# Heavy- and light-chain swaps against a nucleotidyltransferase family protein

The target is a nucleotidyltransferase family protein from *Sulfuricurvum* sp., possibly one domain of it. The binder is an antibody Fv, a heavy and a light variable domain. The site poses a mixed chemical problem: greasy patches lie close to both acidic and basic side chains, so a binder must fill the former while matching the charges of the latter. All structures, gains, losses and null results below are computed estimates, not measurements, and whether any design truly binds is unknown.

Target sequence: MTKQDVLNYLSSHKEKFQKDFGINKIGLFGSFARDQATQYSDIDLVIEMNPKSLERRIAFKKQVESDLNRSSDVGYMSTLRSFIAKEVSKDIIYV

Starting design: VH: EVQLVESGGGLVQPGGSLRLSCAASGFTFSYYRTHWVRQAPGKGLEWVASISEYFNNKYYADSVKGRFTISADTSKNTAYLQMNSLRAEDTAVYYCARGSRKRFWDFDPMGYWGQGTLVTVSS VL: DIQMTQSPSSLSASVGDRVTITCRASQSIFDFLAWYQQKPGKAPKLLIYSASNLQSGVPSRFSGSRSGTDFTLTISSLQPEDFATYYCQQYLGFRYTFGQGTKVEIK

This is the structural model for those sequences.
Amino acid sequence: MTKQDVLNYLSSHKEKFQKDFGINKIGLFGSFARDQATQYSDIDLVIEMNPKSLERRIAFKKQVESDLNRSSDVGYMSTLRSFIAKEVSKDIIYV
Amino acid sequence: EVQLVESGGGLVQPGGSLRLSCAASGFTFSYYRTHWVRQAPGKGLEWVASISEYFNNKYYADSVKGRFTISADTSKNTAYLQMNSLRAEDTAVYYCARGSRKRFWDFDPMGYWGQGTLVTVSS
Amino acid sequence: DIQMTQSPSSLSASVGDRVTITCRASQSIFDFLAWYQQKPGKAPKLLIYSASNLQSGVPSRFSGSRSGTDFTLTISSLQPEDFATYYCQQYLGFRYTFGQGTKVEIK
């Protein structure tokens, strides 16, 4: 599974994710965004979800993991304030 | 090759203080959550404290809140547990543990454990 | 606070027996449940994560399942090296709780 596979998946489901989970923006970062993913790499995503909901974030995460058969780490962009924001902003790709 | 080595345990009087260390190797410390878990003699496991250095977030069990402080020094790849106002019920083996995977937000079990260090609080 | 009620507190079984240990969460924790094995004098070892996923290097005789807030660890054919104490642990959020443990003794 490549960076482009993940980006195509996210782009094609963007409207569904808005409808089902209230997600307004999705960014891919980390090893997939750098074209350095291995068979052990997680899919690293940042989202904007309004209003925030732990249940919807978990449901979204499970949907992505089921559809792509790969573990994911999903967080809110609004929680990035320091070292993480610097790391994420290097590589992030919005869909 | 991931290793966690606890140190700093010992005998201390009630009301005393002790600082535990967890020296880590084989991974980049700041990308993982670090936990302290204790086990009183003949008893079960009890979570004590956790730190997410990446977010500078600290979490404590109610039984130790206000008395214990978790911290980390990323330049030394070391986590600490400062234990103040110690009580007899704090007597336990204290384990350092690390989350299984590199995680920023997702919830993660404790995949790696040190050998433990014994703390005895007694007159 | 999320409570984890584990049962039984101890059991005795023979080599080859099927062993079942249960945990109940006091509220929904989704699949954020782990099982650990602890042998005398040693640190705990992660066996199962996400309720049913086997940790790398753990024998396939171990399995985990979930029904709502009820979680089960099964050892399909008990081996002599499985003599240990087993703990469940919820890891929803950042406040962790363990079950009280189940001591498995070989007859």

Residues are numbered sequentially along each chain. On the target, Phe29, Val46, Val74, Leu80 and Ile84 offer greasy surface, as does Ile58. Asp42 and Asp73 bring negative charge, Lys61 and Lys62 positive. Each design below changes the current lead, which at first is the starting design.

## 1. Light F30R

Here light F30R is examined. Binding to the target is predicted to be greatly diminished by it. In the current lead, light Phe30 in CDR-L1 packs against target Ile58. With arginine, the model settles on no reliable placement for the side chain. A charged group is probably a poor partner for greasy Ile58. The lead keeps Phe30.

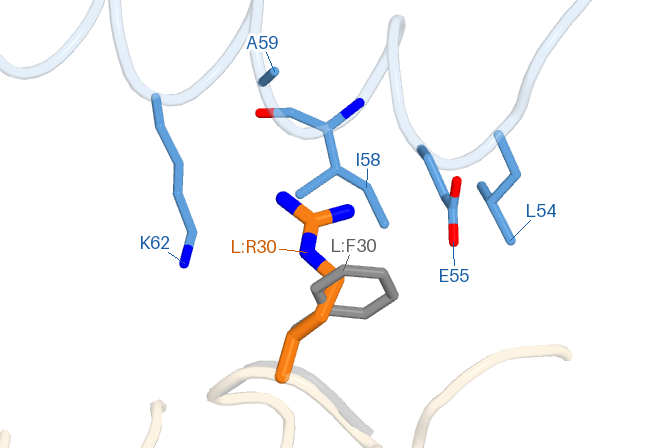
Close-up of light F30R, the new side chain (orange) laid onto the earlier pose beside the old (gray), with target Leu54, Glu55, Ile58, Ala59 and Lys62 in blue. Here and below, any dashes link polar atoms that lie close in one sampled model; the description keeps to bonds found in a majority of the models.

## 2. Heavy W105Q

Carrying heavy W105Q, the complex is predicted to be about as stable as the current lead. Trp105 in CDR-H3 packs on target Phe29, Val46, Asp73, Val74, Gly75 and Leu80, and its side chain hydrogen-bonds to Thr79. Gln105 packs only on Asp73 and bonds to the backbone of Gly75. The whole pose shifts: heavy Arg103 loses its salt bridge with Asp42, while heavy Asp106 gains one with Arg57. The contacts do not settle why so much lost packing costs so little. Trp105 stays.

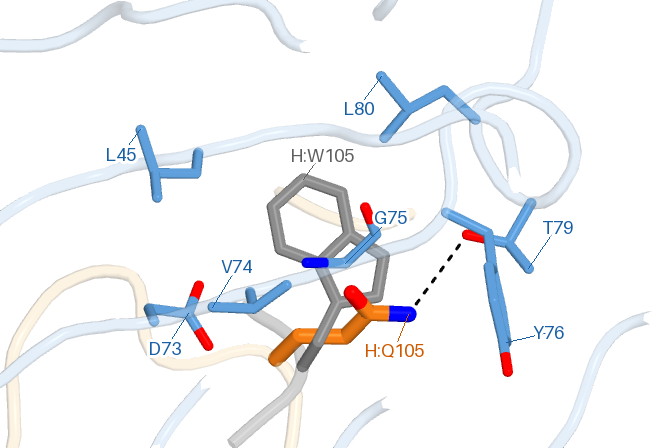
Close-up of heavy W105Q with target Leu45, Asp73, Val74, Gly75, Tyr76, Thr79 and Leu80.

## 3. Heavy W105F

Probably, heavy W105F leaves the binder holding the target more tightly. Phe105 keeps all of the tryptophan's packing and the backbone hydrogen bond to target Asp73, giving up only the side-chain bond to Thr79. A smaller aromatic ring may simply suit this pocket better. The swap is carried forward, and the current lead now has Phe105.

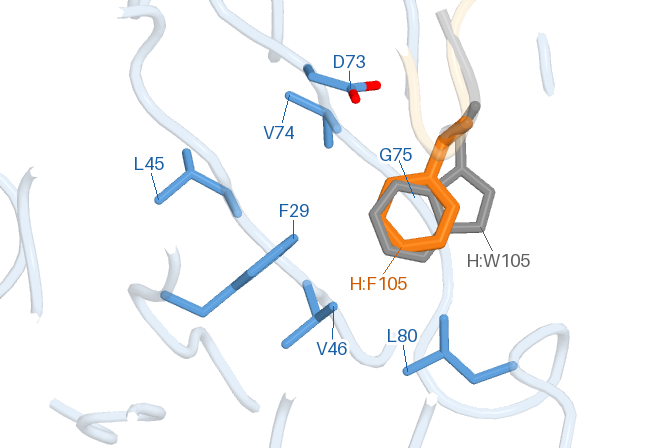
Close-up of heavy W105F with target Phe29, Leu45, Val46, Asp73, Val74, Gly75 and Leu80.

## 4. Heavy F104Y

Here heavy F104Y is examined. Binding to the target is predicted to be enhanced by it. Phe104, also in CDR-H3, packs on target Phe29 and bonds through its backbone to Asp73. Tyr104 keeps both contacts and adds packing on Ile84 and Val88, while heavy Asn56 now packs on Arg81. The wider greasy contact is the likely source of the gain. Tyr104 joins the current lead.

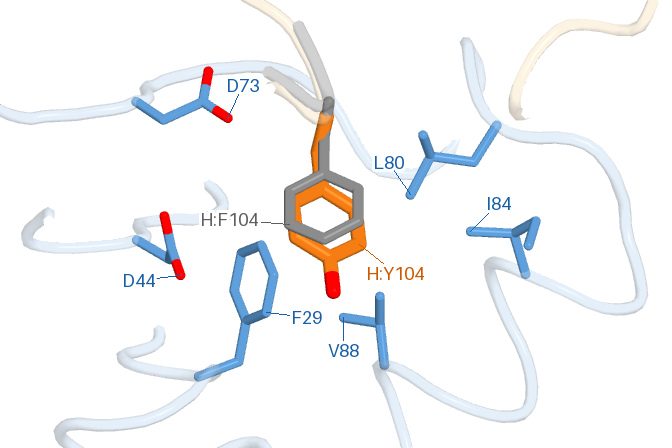
Close-up of heavy F104Y with target Phe29, Asp44, Asp73, Leu80, Ile84 and Val88.

## 5. Heavy Y104W

Carrying heavy Y104W, the complex is predicted to be less stable than the current lead. Trp104 still packs on target Phe29 and Ile84 and adds Asp73, but loses Val88. Around it, heavy Phe55 leaves Thr79, heavy Arg103 no longer packs on Asp73, and heavy Phe105 leaves Tyr76. The bulkier ring may crowd its neighbours. The lead keeps Tyr104.

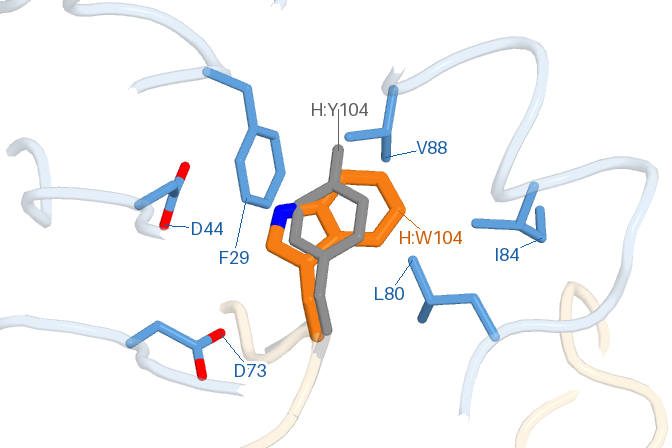
Close-up of heavy Y104W with target Phe29, Asp44, Asp73, Leu80, Ile84 and Val88.

## 6. Heavy F105N

Probably, heavy F105N leaves the binder holding the target far less tightly. In the current lead, Phe105 packs on target Phe29, Val46, Asp73, Val74, Gly75, Tyr76 and Leu80. No trustworthy pose emerges for Asn105. A short, polar side chain likely cannot replace the ring's greasy contact. Phe105 stays.

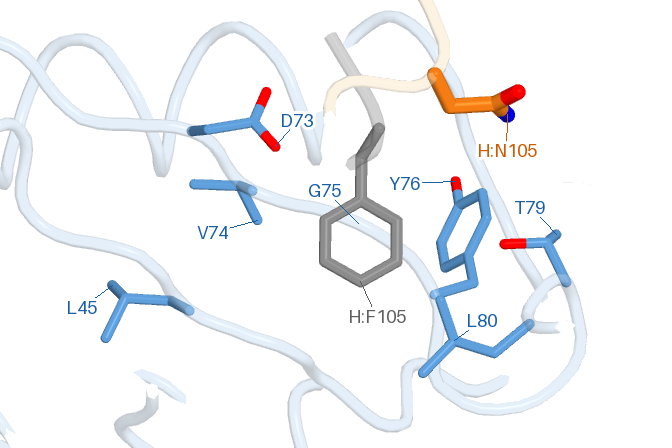
Close-up of heavy F105N with target Leu45, Asp73, Val74, Gly75, Tyr76, Thr79 and Leu80.

## 7. Heavy F105G

Here heavy F105G is examined. Binding to the target is predicted to be greatly diminished by it. Glycine has no side chain to fill the space that Phe105 occupies among target Phe29, Val46, Val74 and Leu80, which probably explains the loss. Again the model gives no dependable pose, and the lead is unchanged.

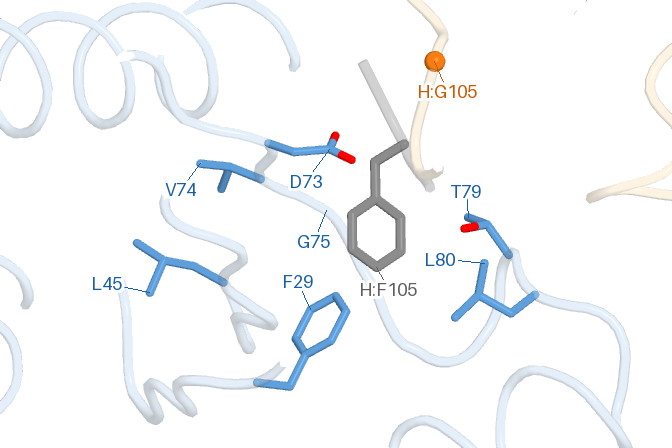
Close-up of heavy F105G, laid onto the earlier pose, with target Phe29, Leu45, Asp73, Val74, Gly75, Thr79 and Leu80.

## 8. Heavy R103Y

Carrying heavy R103Y, the complex is predicted to be less stable than the current lead. Arg103 in CDR-H3 forms a salt bridge with target Asp42, bonds to the backbone of Ser72 and packs on Asp73, despite lying near the like-charged Lys61. Tyr103 retains only the packing on Asp73. Heavy Arg101 also trades its bond to the backbone of Tyr40 for one to Ser71. An uncharged tyrosine cannot replace the salt bridge, a likely reason for the loss. Arg103 stays.

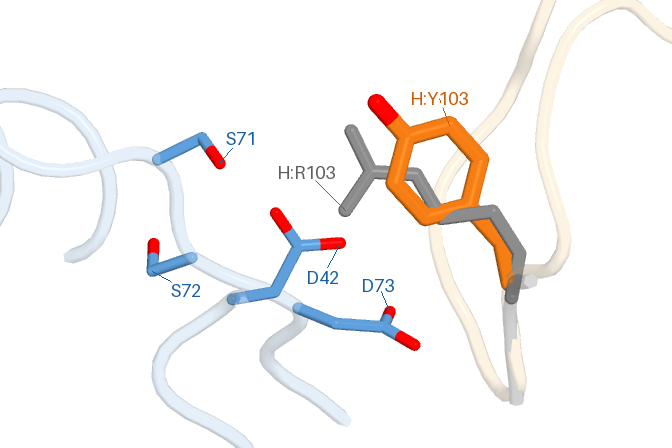
Close-up of heavy R103Y with target Asp42, Ser71, Ser72 and Asp73.

## 9. Heavy F105I

Probably, heavy F105I leaves the binder holding the target far less tightly. Ile105 still packs on target Phe29, Asp73, Val74, Gly75 and Leu80 and keeps the backbone bond to Asp73, but loses Val46 and Tyr76. Heavy Tyr104 also comes away from Ile84 and Val88. Greasiness without an aromatic ring appears not to be enough here. The lead keeps Phe105.

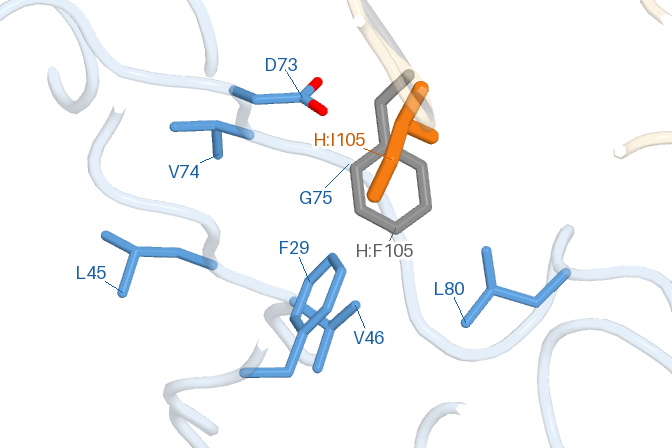
Close-up of heavy F105I with target Phe29, Leu45, Val46, Asp73, Val74, Gly75 and Leu80.

## 10. Light F30H

Here light F30H is examined. Binding to the target is predicted to be essentially unaffected by it. In the current lead, Phe30 packs on target Glu55 and Ile58. His30 still packs on Ile58 and hydrogen-bonds to Glu55, which may make up for the greasier ring. With no gain, Phe30 is retained.

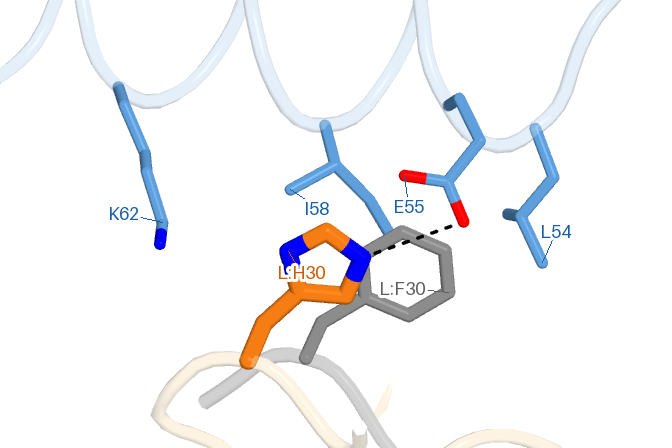
Close-up of light F30H with target Leu54, Glu55, Ile58 and Lys62.

## 11. Heavy D106V

Carrying heavy D106V, the complex is predicted to be less stable than the current lead. Asp106 in CDR-H3 forms a salt bridge with target Lys61 and a backbone hydrogen bond to Asp73, though its own negative charge sits close to that of Asp73. Val106 makes no lasting contact with the target. It probably loses the charge pairing without gaining any packing in return. Asp106 stays.

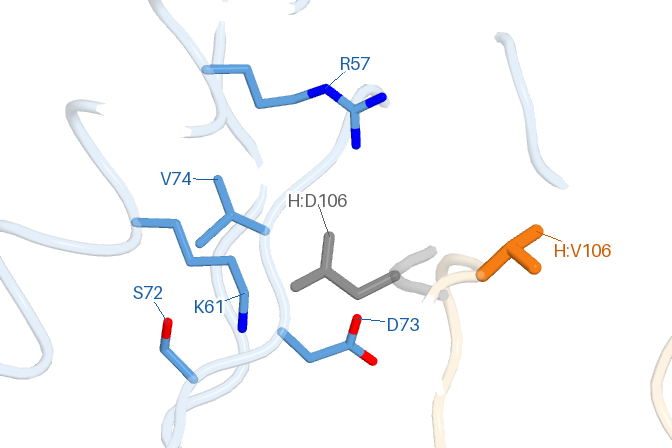
Close-up of heavy D106V with target Arg57, Lys61, Ser72, Asp73 and Val74.

## 12. Heavy Y54A

Probably, heavy Y54A leaves the binder holding the target about as tightly. Tyr54 in CDR-H2 packs on target Ile84, a contact that alanine gives up. In its place, the backbone of Ala54 bonds to the backbone of Arg81, and heavy Tyr104 gains packing on Leu80. These may offset the missing ring. The lead keeps Tyr54.

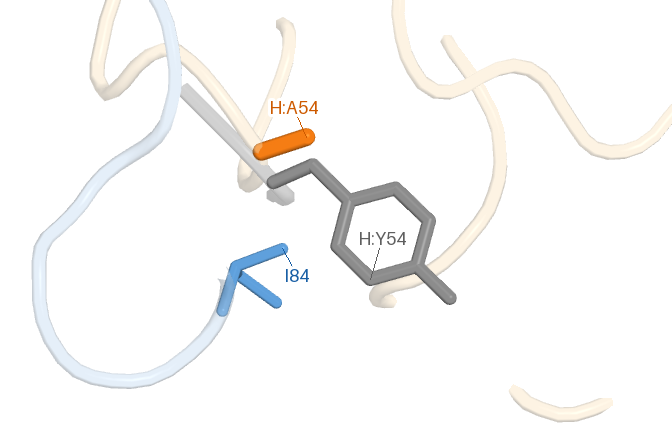
Close-up of heavy Y54A with target Ile84.

## 13. Heavy F105L

Here heavy F105L is examined. Binding to the target is predicted to be greatly diminished by it. Leu105 keeps target Phe29, Val74, Gly75 and Leu80, along with the backbone bond to Asp73, but no longer packs on Val46, Asp73 or Tyr76. Heavy Asn56 also leaves Arg81. As with isoleucine, a greasy side chain lacking a ring seems a poor substitute. Phe105 stays.

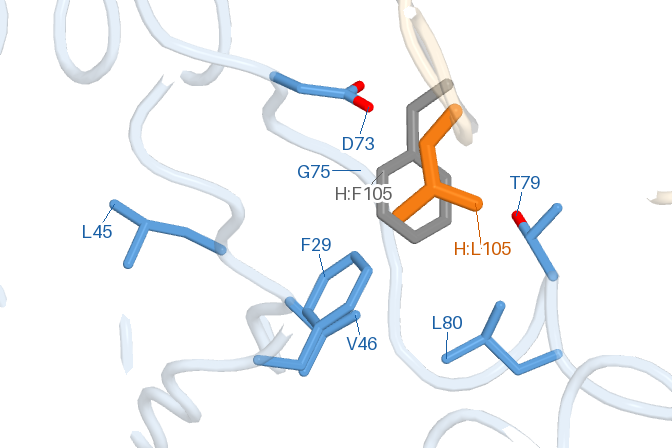
Close-up of heavy F105L with target Phe29, Leu45, Val46, Asp73, Gly75, Thr79 and Leu80.

## 14. Heavy F105M

Carrying heavy F105M, the complex is predicted to be far less stable than the current lead. Met105 holds on to target Phe29, Val46 and Gly75 and reaches Thr79, but loses its packing on Asp73, Val74, Tyr76 and Leu80. Heavy Arg101 and Arg103 lose their bonds to the backbones of Tyr40 and Ser72. Methionine's length does not appear to compensate for the missing ring. The lead is unchanged.

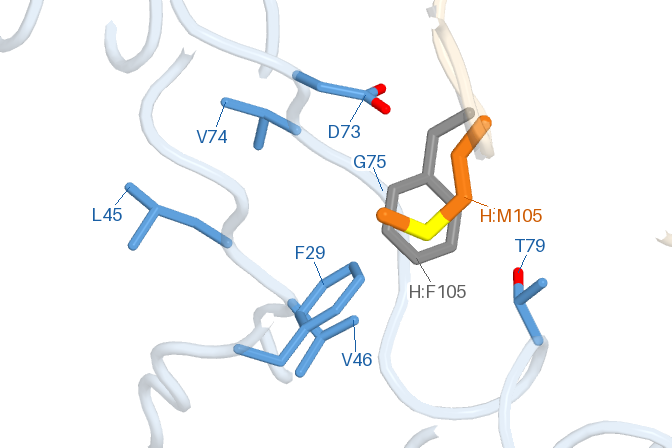
Close-up of heavy F105M with target Phe29, Leu45, Val46, Asp73, Val74, Gly75 and Thr79.

## 15. Heavy Y54F

Probably, heavy Y54F leaves the binder holding the target about as tightly. Phe54 still packs on target Ile84, and its backbone bonds to that of Arg81. The two side chains differ only by a hydroxyl, which seems to contribute little here. Tyr54 remains in the lead.

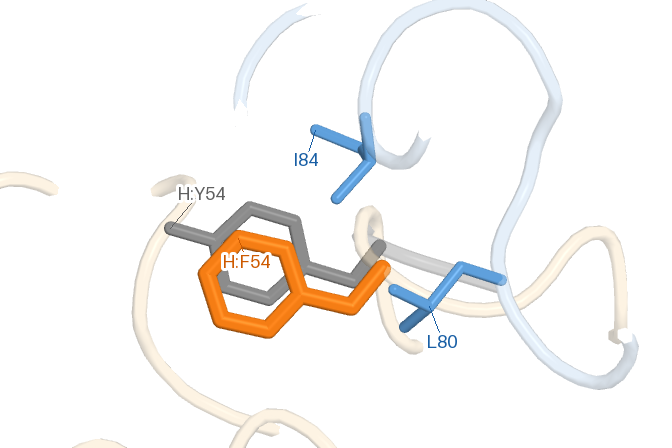
Close-up of heavy Y54F with target Leu80 and Ile84.

## 16. Heavy D106L

Here heavy D106L is examined. Binding to the target is predicted to be enhanced by it. Leu106 gives up the salt bridge with target Lys61 but still packs on that residue, adds packing on Ile58 and keeps the backbone bond to Asp73. The new greasy contact, which valine did not make, probably outweighs the lost charge pair. Leu106 enters the current lead.

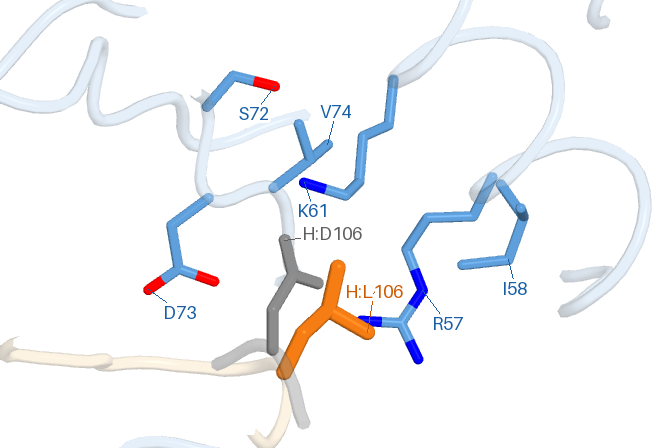
Close-up of heavy D106L with target Arg57, Ile58, Lys61, Ser72, Asp73 and Val74.

## 17. Light D31T

Carrying light D31T, the complex is predicted to be far less stable than the current lead. Asp31 in CDR-L1 packs on target Lys62 and forms a salt bridge with it; Thr31 makes no steady contact. Heavy Leu106 also loses Ile58 and Lys61. Threonine carries no charge to pair with the lysine, a likely cause of the drop. Asp31 stays.

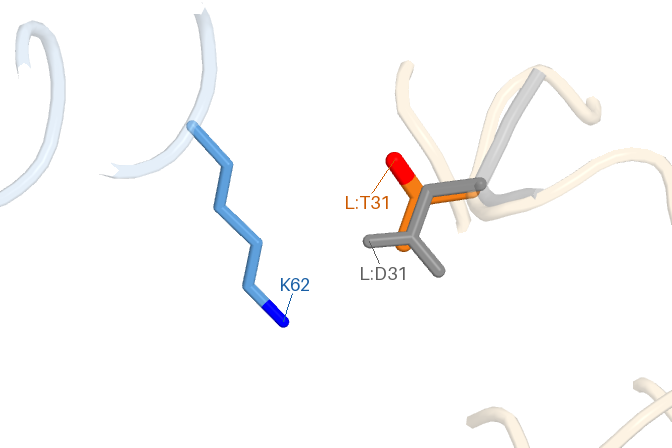
Close-up of light D31T with target Lys62.

## 18. Heavy R101G

Probably, heavy R101G leaves the binder holding the target far less tightly. Arg101 in CDR-H3 forms a salt bridge with target Asp42 and bonds to the backbone of Tyr40. Gly101 has no side chain to do either, and heavy Arg103 loses its bond to Ser71 as well. The missing charge pair is a plausible main cause. The lead keeps Arg101.

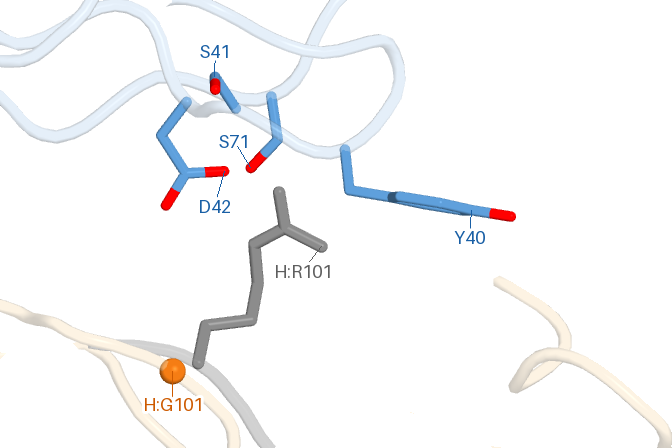
Close-up of heavy R101G with target Tyr40, Ser41, Asp42 and Ser71.

## The overall best design

The best design carries heavy W105F + F104Y + D106L and is predicted to bind far more tightly than the starting design.

Final design: VH: EVQLVESGGGLVQPGGSLRLSCAASGFTFSYYRTHWVRQAPGKGLEWVASISEYFNNKYYADSVKGRFTISADTSKNTAYLQMNSLRAEDTAVYYCARGSRKRYFLFDPMGYWGQGTLVTVSS VL: DIQMTQSPSSLSASVGDRVTITCRASQSIFDFLAWYQQKPGKAPKLLIYSASNLQSGVPSRFSGSRSGTDFTLTISSLQPEDFATYYCQQYLGFRYTFGQGTKVEIK

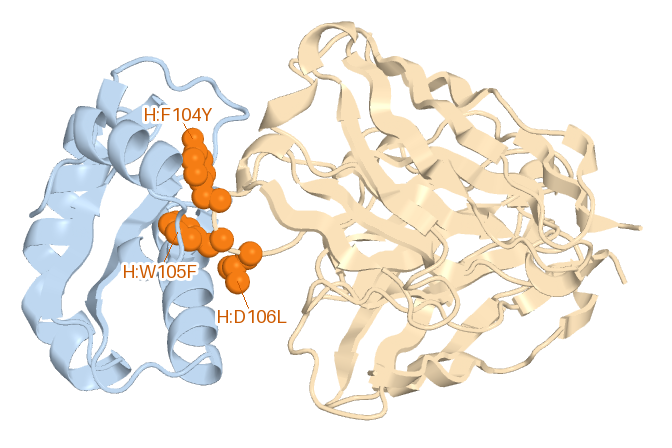
The whole final complex, target pale blue and binder pale orange, with the side chains that differ from the start as orange spheres.

## What this target wants from a binder

The predictions favor a heavy-chain CDR-H3 that is aromatic at its centre. Position 105 wants phenylalanine, packed among target Phe29, Val46, Val74 and Leu80; asparagine, glycine, isoleucine, leucine and methionine all fare far worse. Glutamine matched the original tryptophan, but only in a shifted pose, so it says little about this pocket. Position 104 favors tyrosine over phenylalanine or the bulkier tryptophan. Position 106 favors leucine, which reaches Ile58; aspartate is next, and valine is worse.

Charge matters at the edges. Heavy Arg101 and Arg103 both pair with target Asp42, and light Asp31 pairs with Lys62; the predictions favor keeping all three, though each was tested with only one replacement. Light position 30, facing Ile58, accepts phenylalanine or histidine but not arginine. Heavy position 54 is tolerant: tyrosine, phenylalanine and alanine score alike, leaving it free for other needs.